A proline on a loop between two short strands was the landmark of this site, with a glutamate and leucines beside it and a largely hydrophobic helical surface nearby. The target was an AraC family transcriptional regulator from Mangrovactinospora gilvigrisea, possibly just one domain of it, and the binder was a three-helix miniprotein of 69 residues.

Target sequence: MRTGIVFDALLVSRGIGVCLIEALGESASGPVVFSNLAATAAFLLPAGTFVRGGELPLVGRCAGAGGSVRIPSPLGRGRMEVRWAVRPAAPDHLHSPERLWSAYPAALDIALAGLPPGEADEAREAVLHQVGLLTFH

Starting binder: SIKRFIKFMLQDTLKDNGPKGAKKVAEKKFKNAEKHLKKAIKEGADEKQIKDLKLSVKALQEIIDELSQ

A model of the two together, with the target as the first chain:
């Protein structure tokens, strides 16, 4: 599906996607699509969230106008390559960019829990700096 | 470290698609990171953004080398 018309998307690694879902909690979550083949999670955002699009190496792909993302068929049949990890609660239910960006500190606490504190701090600082750049993509 | 975080980001690809699949993804990320670094330098991005991009490029090269063994 083309992005930039109905919705935009942030595509992250599936592992980071799981951490973000946990950090957001069920009541604050918007729609999330898992790709089995690509090992990614796509967080669906309002159209126009990303002006330029592109990829941030420590965050993921910003899919805006001129981009695309695979979503499950409305019939829910035949394709096992993508599935709803979080179903849309309503046809126009999308993630809040501000809420999604704000979930990263907690998501990184989960993702980096297995690293020595010095290494975790270095990675956390670098990732959060790139998350700050999302408002300009 | 940035390298270990990138390995975490690639771990599902490695598990699902093996070393060849993970290498292919890492190579794509490497090319995109280099493009982003060049753009950041041209646009006069802050020193921290440039430093983190350089470290990301270095980490990706090391991971590609490891996956090629």

All structures and binding outcomes here were predicted by computer, and none was measured. Each design was compared with the parent sequence, meaning the best one up to that point. Mutated residues always belong to the binder, and the partners they touch belong to the target.

## Design 1: positions 8, 33, 43 and 48

The mutations were phenylalanine 8 to threonine, alanine 33 to methionine, glutamate 43 to tryptophan and lysine 48 to serine. Phe8 had rested against the target's Gly15, Ile16 and Ala111, and Ala33 against Pro57. Glu43 grazed Arg52, while Lys48 touched His129 and formed a salt bridge with Glu125.

The design was predicted to bind far worse and could not be placed reliably on the target. Losing an aromatic ring and a salt bridge together was a plausible cause.

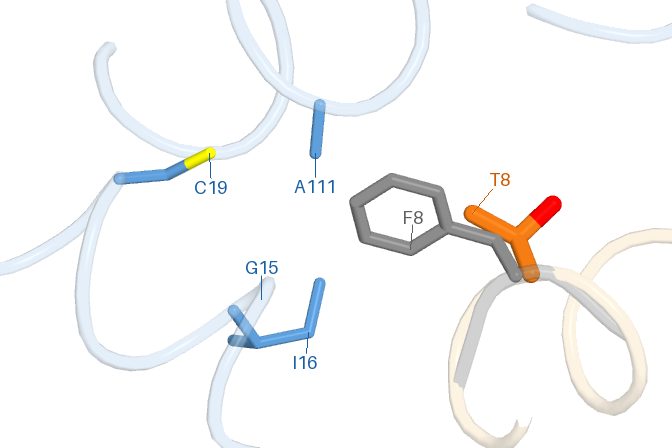
Phenylalanine 8 to threonine near Gly15, Ile16 and Ala111, with the old side chain gray, the new one orange and target residues blue. In every panel, a dashed line is a polar contact in that particular model; only those that persist from model to model count as bonds in the text.

## Design 2: position 16

Aspartate 16 to tyrosine replaced a salt-bridge partner of the target's Arg14. Predicted binding was essentially unchanged, and the parent stayed. The tyrosine lay against Arg14, perhaps compensating for the missing charge, while binder Asp12 lost its hydrogen bond to the target's Gly15 backbone.

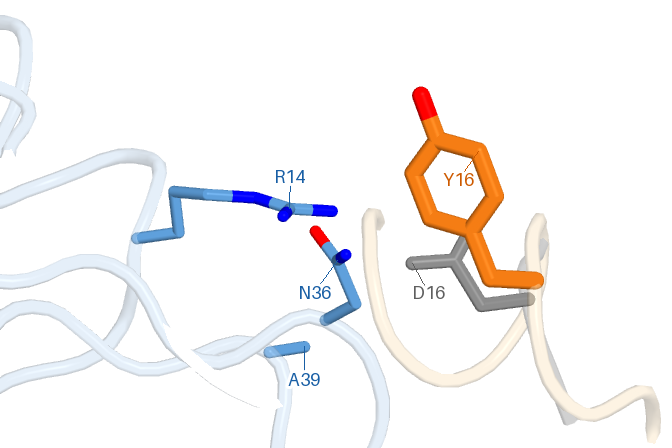
Aspartate 16 to tyrosine, with target Arg14, Asn36 and Ala39.

## Design 3: position 32

Asparagine 32 to serine shortened a helix 2 residue that had touched and hydrogen-bonded to the target's Glu55. This was predicted to stabilize the complex, and it became the parent sequence.

Ser32 bonded to the backbone of Glu55 instead. Binder Lys29 gained a hydrogen bond to the target's Pro57 backbone, and binder His36 came against that proline. The shorter side chain probably let helix 2 settle closer, although a few contacts on the other helices were lost.

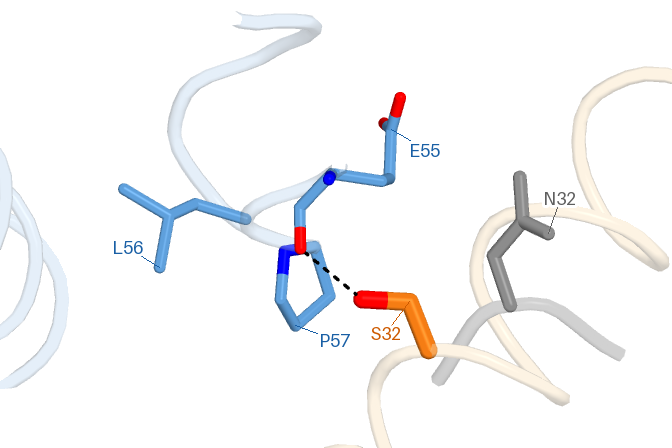
Asparagine 32 to serine beside target Glu55, Leu56 and Pro57.

## Design 4: positions 9, 36, 39 and 49

This design combined methionine 9 to glutamine, histidine 36 to glutamine, lysine 39 to arginine and glutamine 49 to tryptophan. Met9 had touched the target's Leu58, His36 had met Pro57 and the Glu55 backbone, Lys39 sat near the like-charged Arg52, and Gln49 lay against His129.

It was predicted to bind worse. Trp49 reached the target's Leu56, Pro57, Gln130 and Leu133, but binder Lys29 and Ser32 lost their hydrogen bonds to the target backbone. The large ring may have gained its contacts at the expense of helix 2.

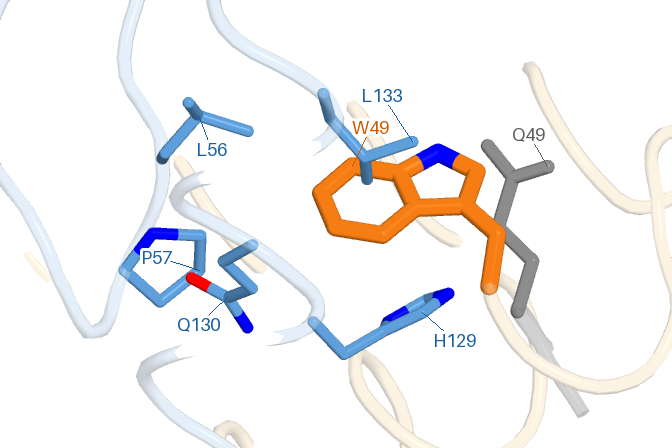
Glutamine 49 to tryptophan near target Leu56, Pro57, Gln130 and Leu133, with the old binder laid onto the new pose.

## Design 5: positions 5, 8, 53 and 55

Phenylalanine 5 to asparagine and phenylalanine 8 to asparagine came with leucine 53 to isoleucine and leucine 55 to phenylalanine. Phe5 had nestled among the target's Ile16, Leu108, Leu112 and Val127, with Phe8 alongside on Gly15, Ile16 and Ala111. The leucines only brushed Gln130 and Glu122, respectively.

The set was predicted to destabilize the complex severely, and no dependable binding geometry emerged. Small polar amides are poor substitutes for rings on a greasy surface, which made the asparagines the likeliest cause.

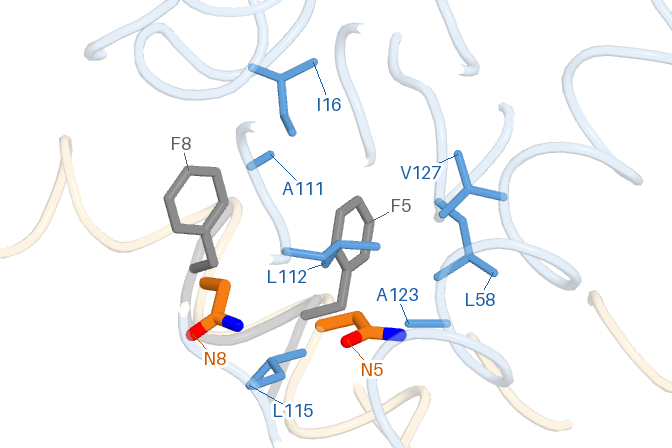
Phenylalanine 5 to asparagine and phenylalanine 8 to asparagine, near target Ile16, Ala111, Leu112 and Val127.

## Design 6: positions 5, 12, 32 and 48

Here the mutations were phenylalanine 5 to methionine, aspartate 12 to glutamate, serine 32 to alanine and lysine 48 to threonine. Phe5 had filled the hydrophobic pocket, and Asp12 had engaged the target's Arg14 and Gly15 backbone. Ser32 bonded to the Glu55 backbone, and Lys48 paired with Glu125.

Predicted binding was far worse, with the binder's position left uncertain. Several substitutions looked mild, but together they disturbed contacts on every helix.

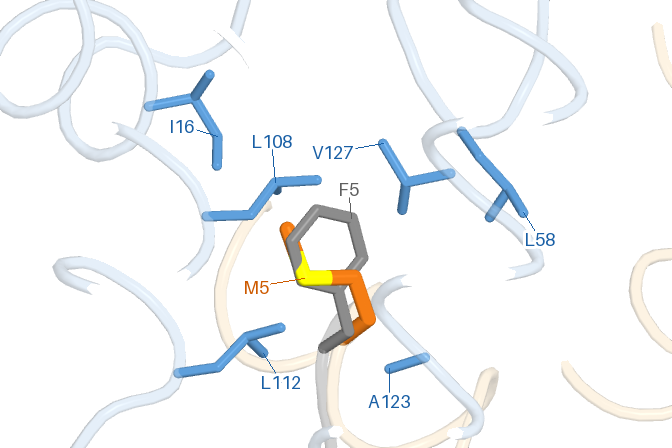
Phenylalanine 5 to methionine among target Ile16, Leu108, Leu112 and Val127.

## Design 7: position 9

Methionine 9 to glutamate put a charge where the binder had touched the target's Leu58. The design was predicted to bind about as well as the parent, which was retained. Glu9 lay against the target's Ser13, and binder Lys28 gained a salt bridge to Glu55, while binder Asp12 lost its bond to Gly15. The methionine's hydrophobic contact appeared dispensable.

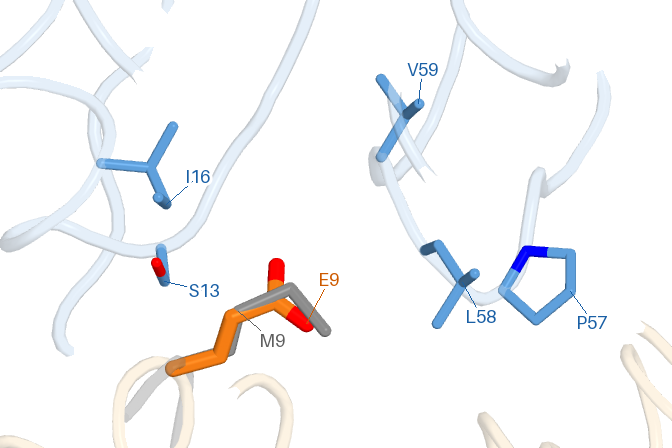
Methionine 9 to glutamate, with target Ser13, Ile16 and Leu58.

## Design 8: positions 2 and 56

Isoleucine 2 to alanine and serine 56 to alanine trimmed residues that had touched the target's Ala126 and skimmed Leu58, respectively. The pair was predicted to destabilize the complex greatly and gave no trustworthy placement. Losing the isoleucine's hydrophobic bulk seemed the more likely reason, but neither mutation was tried alone.

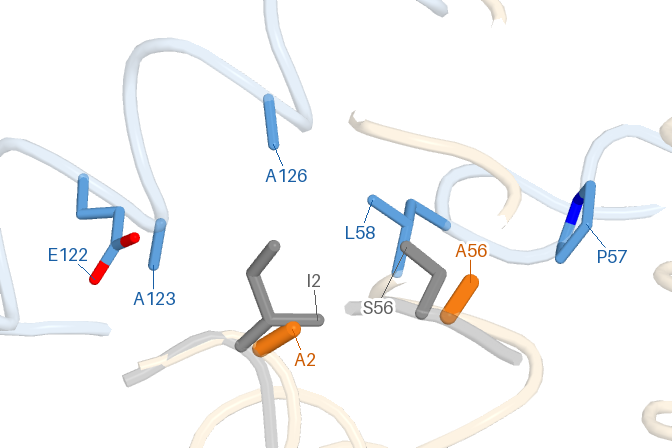
Isoleucine 2 to alanine and serine 56 to alanine, near target Leu58 and Ala126.

## Design 9: positions 1 and 17

Serine 1 to valine was paired with asparagine 17 to aspartate. Ser1 had shared a backbone-to-backbone hydrogen bond with the target's Glu119, and Asn17 had bonded to the Leu37 backbone.

The design was predicted to bind much worse, and its docking was unresolved. Aspartate cannot donate a side-chain hydrogen bond as asparagine does, though the bulkier first residue could equally have been responsible.

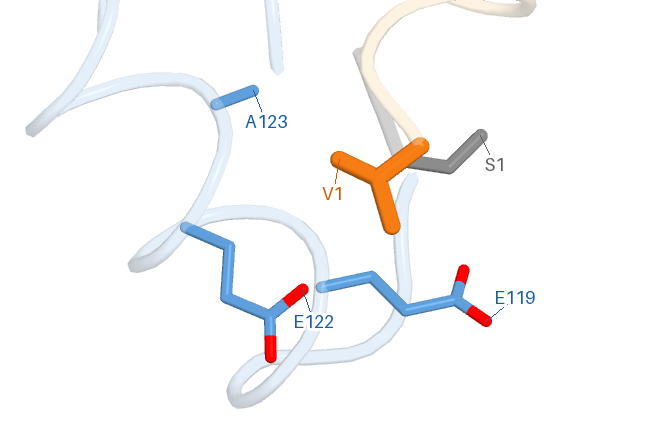
Serine 1 to valine near target Glu119, Glu122 and Ala123.

## Design 10: positions 5, 9, 12 and 33

Phenylalanine 5 to methionine returned, with methionine 9 to isoleucine, aspartate 12 to glutamine and alanine 33 to methionine. The old residues had contacted the target's hydrophobic pocket, Leu58, Arg14 and Pro57, in that order.

Again the prediction was for far worse binding, with no reliable arrangement. Methionine may have filled the pocket poorly, glutamine lacked the charge to pair with Arg14, and a long side chain at 33 may have crowded Pro57.

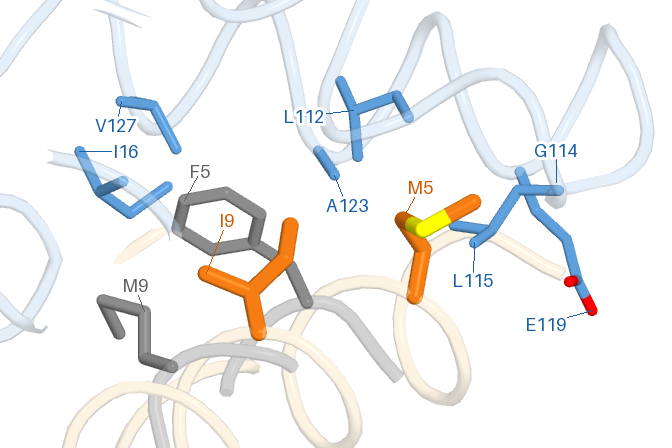
Phenylalanine 5 to methionine and methionine 9 to isoleucine near target Ile16, Leu112 and Val127, with the variant laid onto the earlier pose.

## Design 11: position 1

Serine 1 to histidine enlarged the residue whose backbone bonded to the target's Glu119. On its own, it was predicted to destabilize the complex sharply. His1 kept that bond and added contact with Glu119, while binder His36 slipped off the target's Pro57. These small changes did not explain so large a drop.

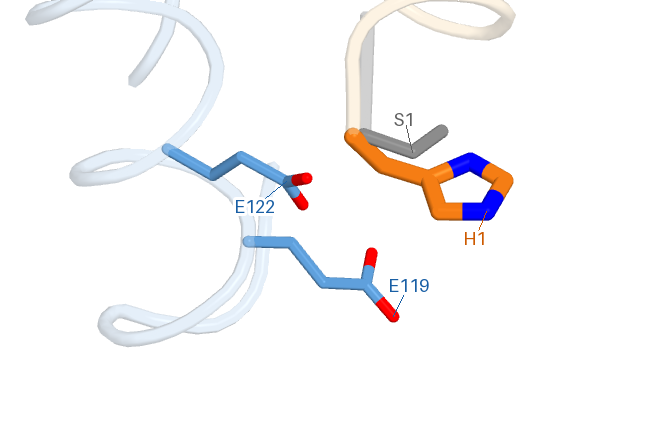
Serine 1 to histidine beside target Glu119 and Glu122.

## Design 12: positions 28 and 55

Lysine 28 to leucine removed a positive charge near the target's Arg61, and leucine 55 to tyrosine altered a residue in faint contact with Glu122. The design was predicted to bind worse. Leu28 found no lasting partner and Tyr55 remained peripheral, so the contacts offered no clear reason.

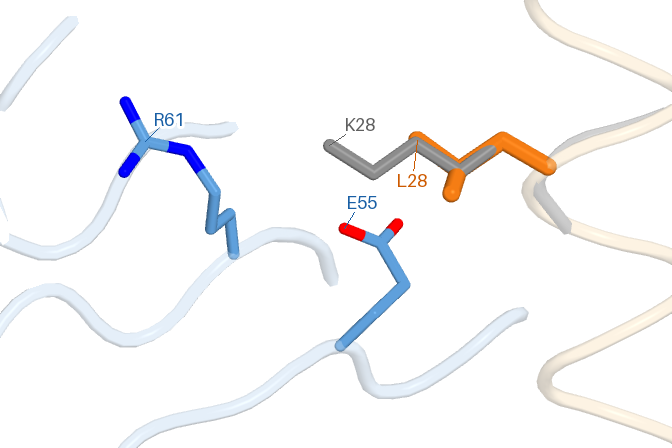
Lysine 28 to leucine near target Glu55 and Arg61.

## Design 13: position 49

Glutamine 49 to asparagine shortened a side chain lying against the target's His129. Predicted binding hardly moved, so the parent was kept. Asn49 held the contact and added a hydrogen bond to His129, which may have been worth little given competition from water.

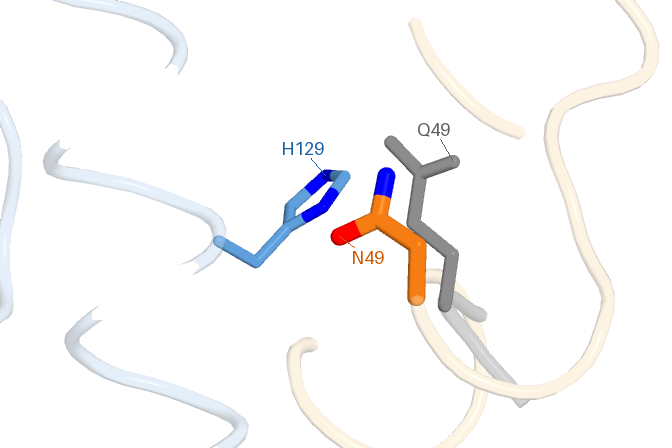
Glutamine 49 to asparagine beside target His129.

## Design 14: positions 17 and 21

Asparagine 17 to phenylalanine came with glycine 21 to alanine. Asn17 had bonded to the target's Leu37 backbone, whereas Gly21 had no regular partner. The design was predicted to bind better and became the parent sequence.

Phe17 covered the target's Leu37 and Ala38, trading a polar bond for hydrophobic contact. Ala21 stayed off the target but may have steadied helix 2, since alanine favors helices more than glycine does. Either could have contributed.

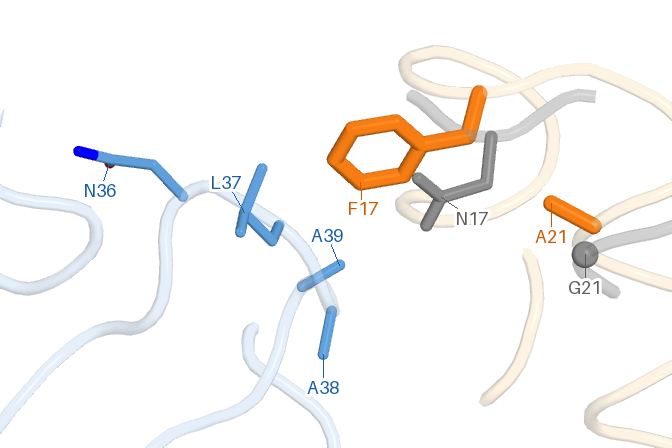
Asparagine 17 to phenylalanine and glycine 21 to alanine, with target Leu37, Ala38 and Ala39.

## Design 15: positions 13, 48, 52 and 63

The mutations were threonine 13 to phenylalanine, lysine 48 to glutamate, aspartate 52 to isoleucine and isoleucine 63 to lysine. Thr13 had grazed the target's Ala38 and Ala39, Lys48 had paired with Glu125, and Asp52 had touched Ala126. Ile63 lay outside the interface.

Together they were predicted to destabilize the complex heavily. Phe13 settled on the target's Ala38 and Ala39, and Ile52 on Ala126, His129 and Gln130. However, the Glu125 salt bridge vanished, as did the bonds from binder Lys29 and Ser32 to the target backbone. Those losses probably outweighed the added hydrophobic contact.

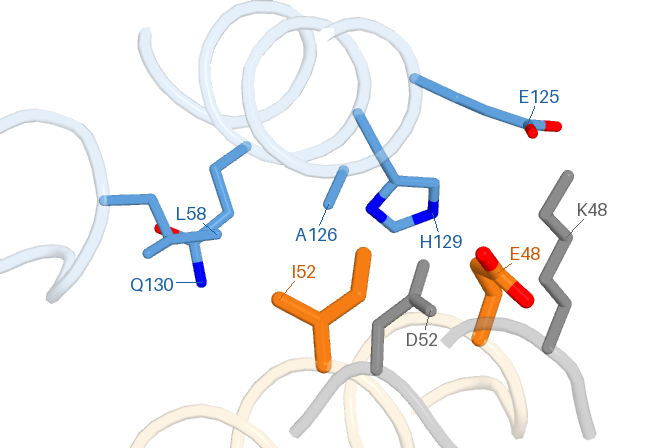
Aspartate 52 to isoleucine and lysine 48 to glutamate, near target Glu125, Ala126, His129 and Gln130.

## Design 16: positions 9, 17, 29 and 36

This design carried methionine 9 to leucine, phenylalanine 17 to alanine, lysine 29 to phenylalanine and histidine 36 to isoleucine. Met9 had touched the target's Leu58, and Phe17 had covered Leu37 and Ala38. Lys29 and His36 had both engaged Glu55 and Pro57.

It was predicted to bind far worse. Leu9 broadened its contacts, but Ala17 scarcely reached Leu37. Phe29 and Ile36 leaned on the target's Pro57 and Leu56 without hydrogen bonds, suggesting that this stretch needed polar partners.

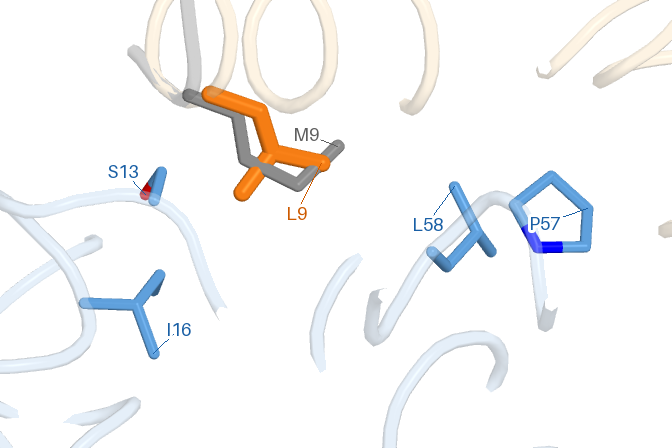
Methionine 9 to leucine among target Ser13, Ile16 and Leu58.

## Design 17: positions 1, 9, 48 and 49

Serine 1 to lysine, methionine 9 to alanine, lysine 48 to aspartate and glutamine 49 to glutamate were combined. The old residues had met the target's Glu119, Leu58, Glu125 and His129, respectively.

Much worse binding was predicted. Lys1 kept the backbone bond, Ala9 bonded to Ser13 through its backbone, and Glu49 bonded to His129, but Asp48 now faced the like-charged Glu125. That repulsion and the enlarged first residue were both reasonable suspects.

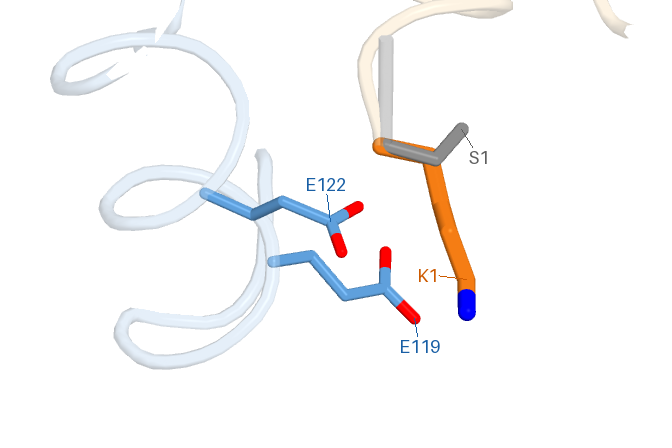
Serine 1 to lysine beside target Glu119 and Glu122.

## Design 18: positions 9, 11, 49 and 52

Methionine 9 to glutamate was joined by glutamine 11 to lysine, glutamine 49 to leucine and aspartate 52 to glycine. Met9 had touched the target's Leu58, Gln49 had touched His129 and Asp52 had touched Ala126, while Gln11 had no consistent partner.

The combination was predicted to stabilize the complex and was carried forward. Leu49 spanned the target's His129 and Leu133, Gly52 only brushed Ala126, Glu9 met Ser13, and Lys11 remained free. Binder Ile2 gained contact with Leu58 and Phe8 with Cys19, and Lys28 replaced Lys29 as the salt-bridge partner of Glu55. Since Glu9 alone had been neutral in an earlier parent, a better fit of helix 3 was a plausible but unproven explanation.

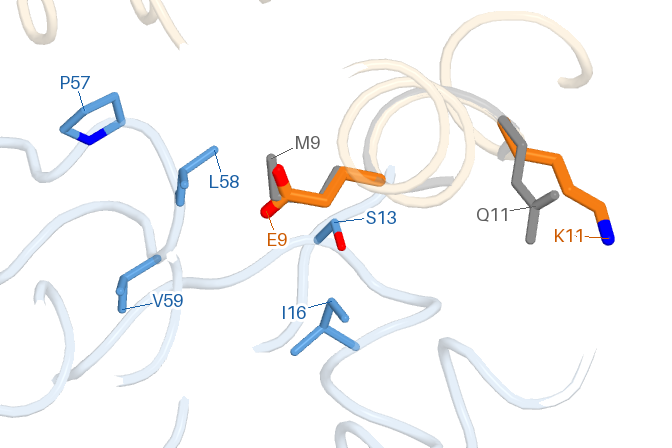
Methionine 9 to glutamate and glutamine 11 to lysine, near target Ser13, Ile16 and Leu58.

## What the predictions favored

Design 18 was the best overall, with a confidently modelled interface, and was predicted to bind far better than the start. It carried the new residues Glu9, Lys11, Phe17, Ala21, Ser32, Leu49 and Gly52.

Final binder: SIKRFIKFELKDTLKDFGPKAAKKVAEKKFKSAEKHLKKAIKEGADEKLIKGLKLSVKALQEIIDELSQ

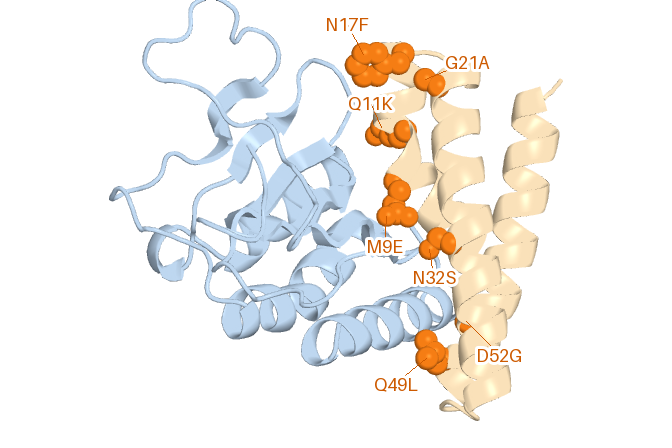
The final complex, with the target pale blue, the binder pale orange and the side chains that differ from the start as orange spheres.

The predictions favored a hydrophobic face on binder helix 1: Phe5 in the pocket around the target's Ile16, Leu108, Leu112 and Val127, Phe8 beside it, Ile2 and Ile6 against Leu58, and Phe17 over Leu37 and Ala38. Binder Asp12 paired with the target's Arg14, while positions 9 and 16 each tolerated very different chemistry.

Along the target's Glu55 to Pro57, they favored small residues at binder positions 32 and 33, with hydrogen bonds to the backbone from Lys29, Ser32 and His36. On helix 3, they favored a positive charge at 48 opposite the target's Glu125, a medium hydrophobic residue at 49 and little bulk at 52. Most of these preferences were inferred from combined mutations, and only Ser32 was isolated as a gain.

The changes to avoid, by these predictions, were enlarging Ser1, replacing the rings at 5 and 8, removing or reversing the charge at 48, and adding hydrophobic contact at the cost of helix 2's hydrogen bonds to the target backbone.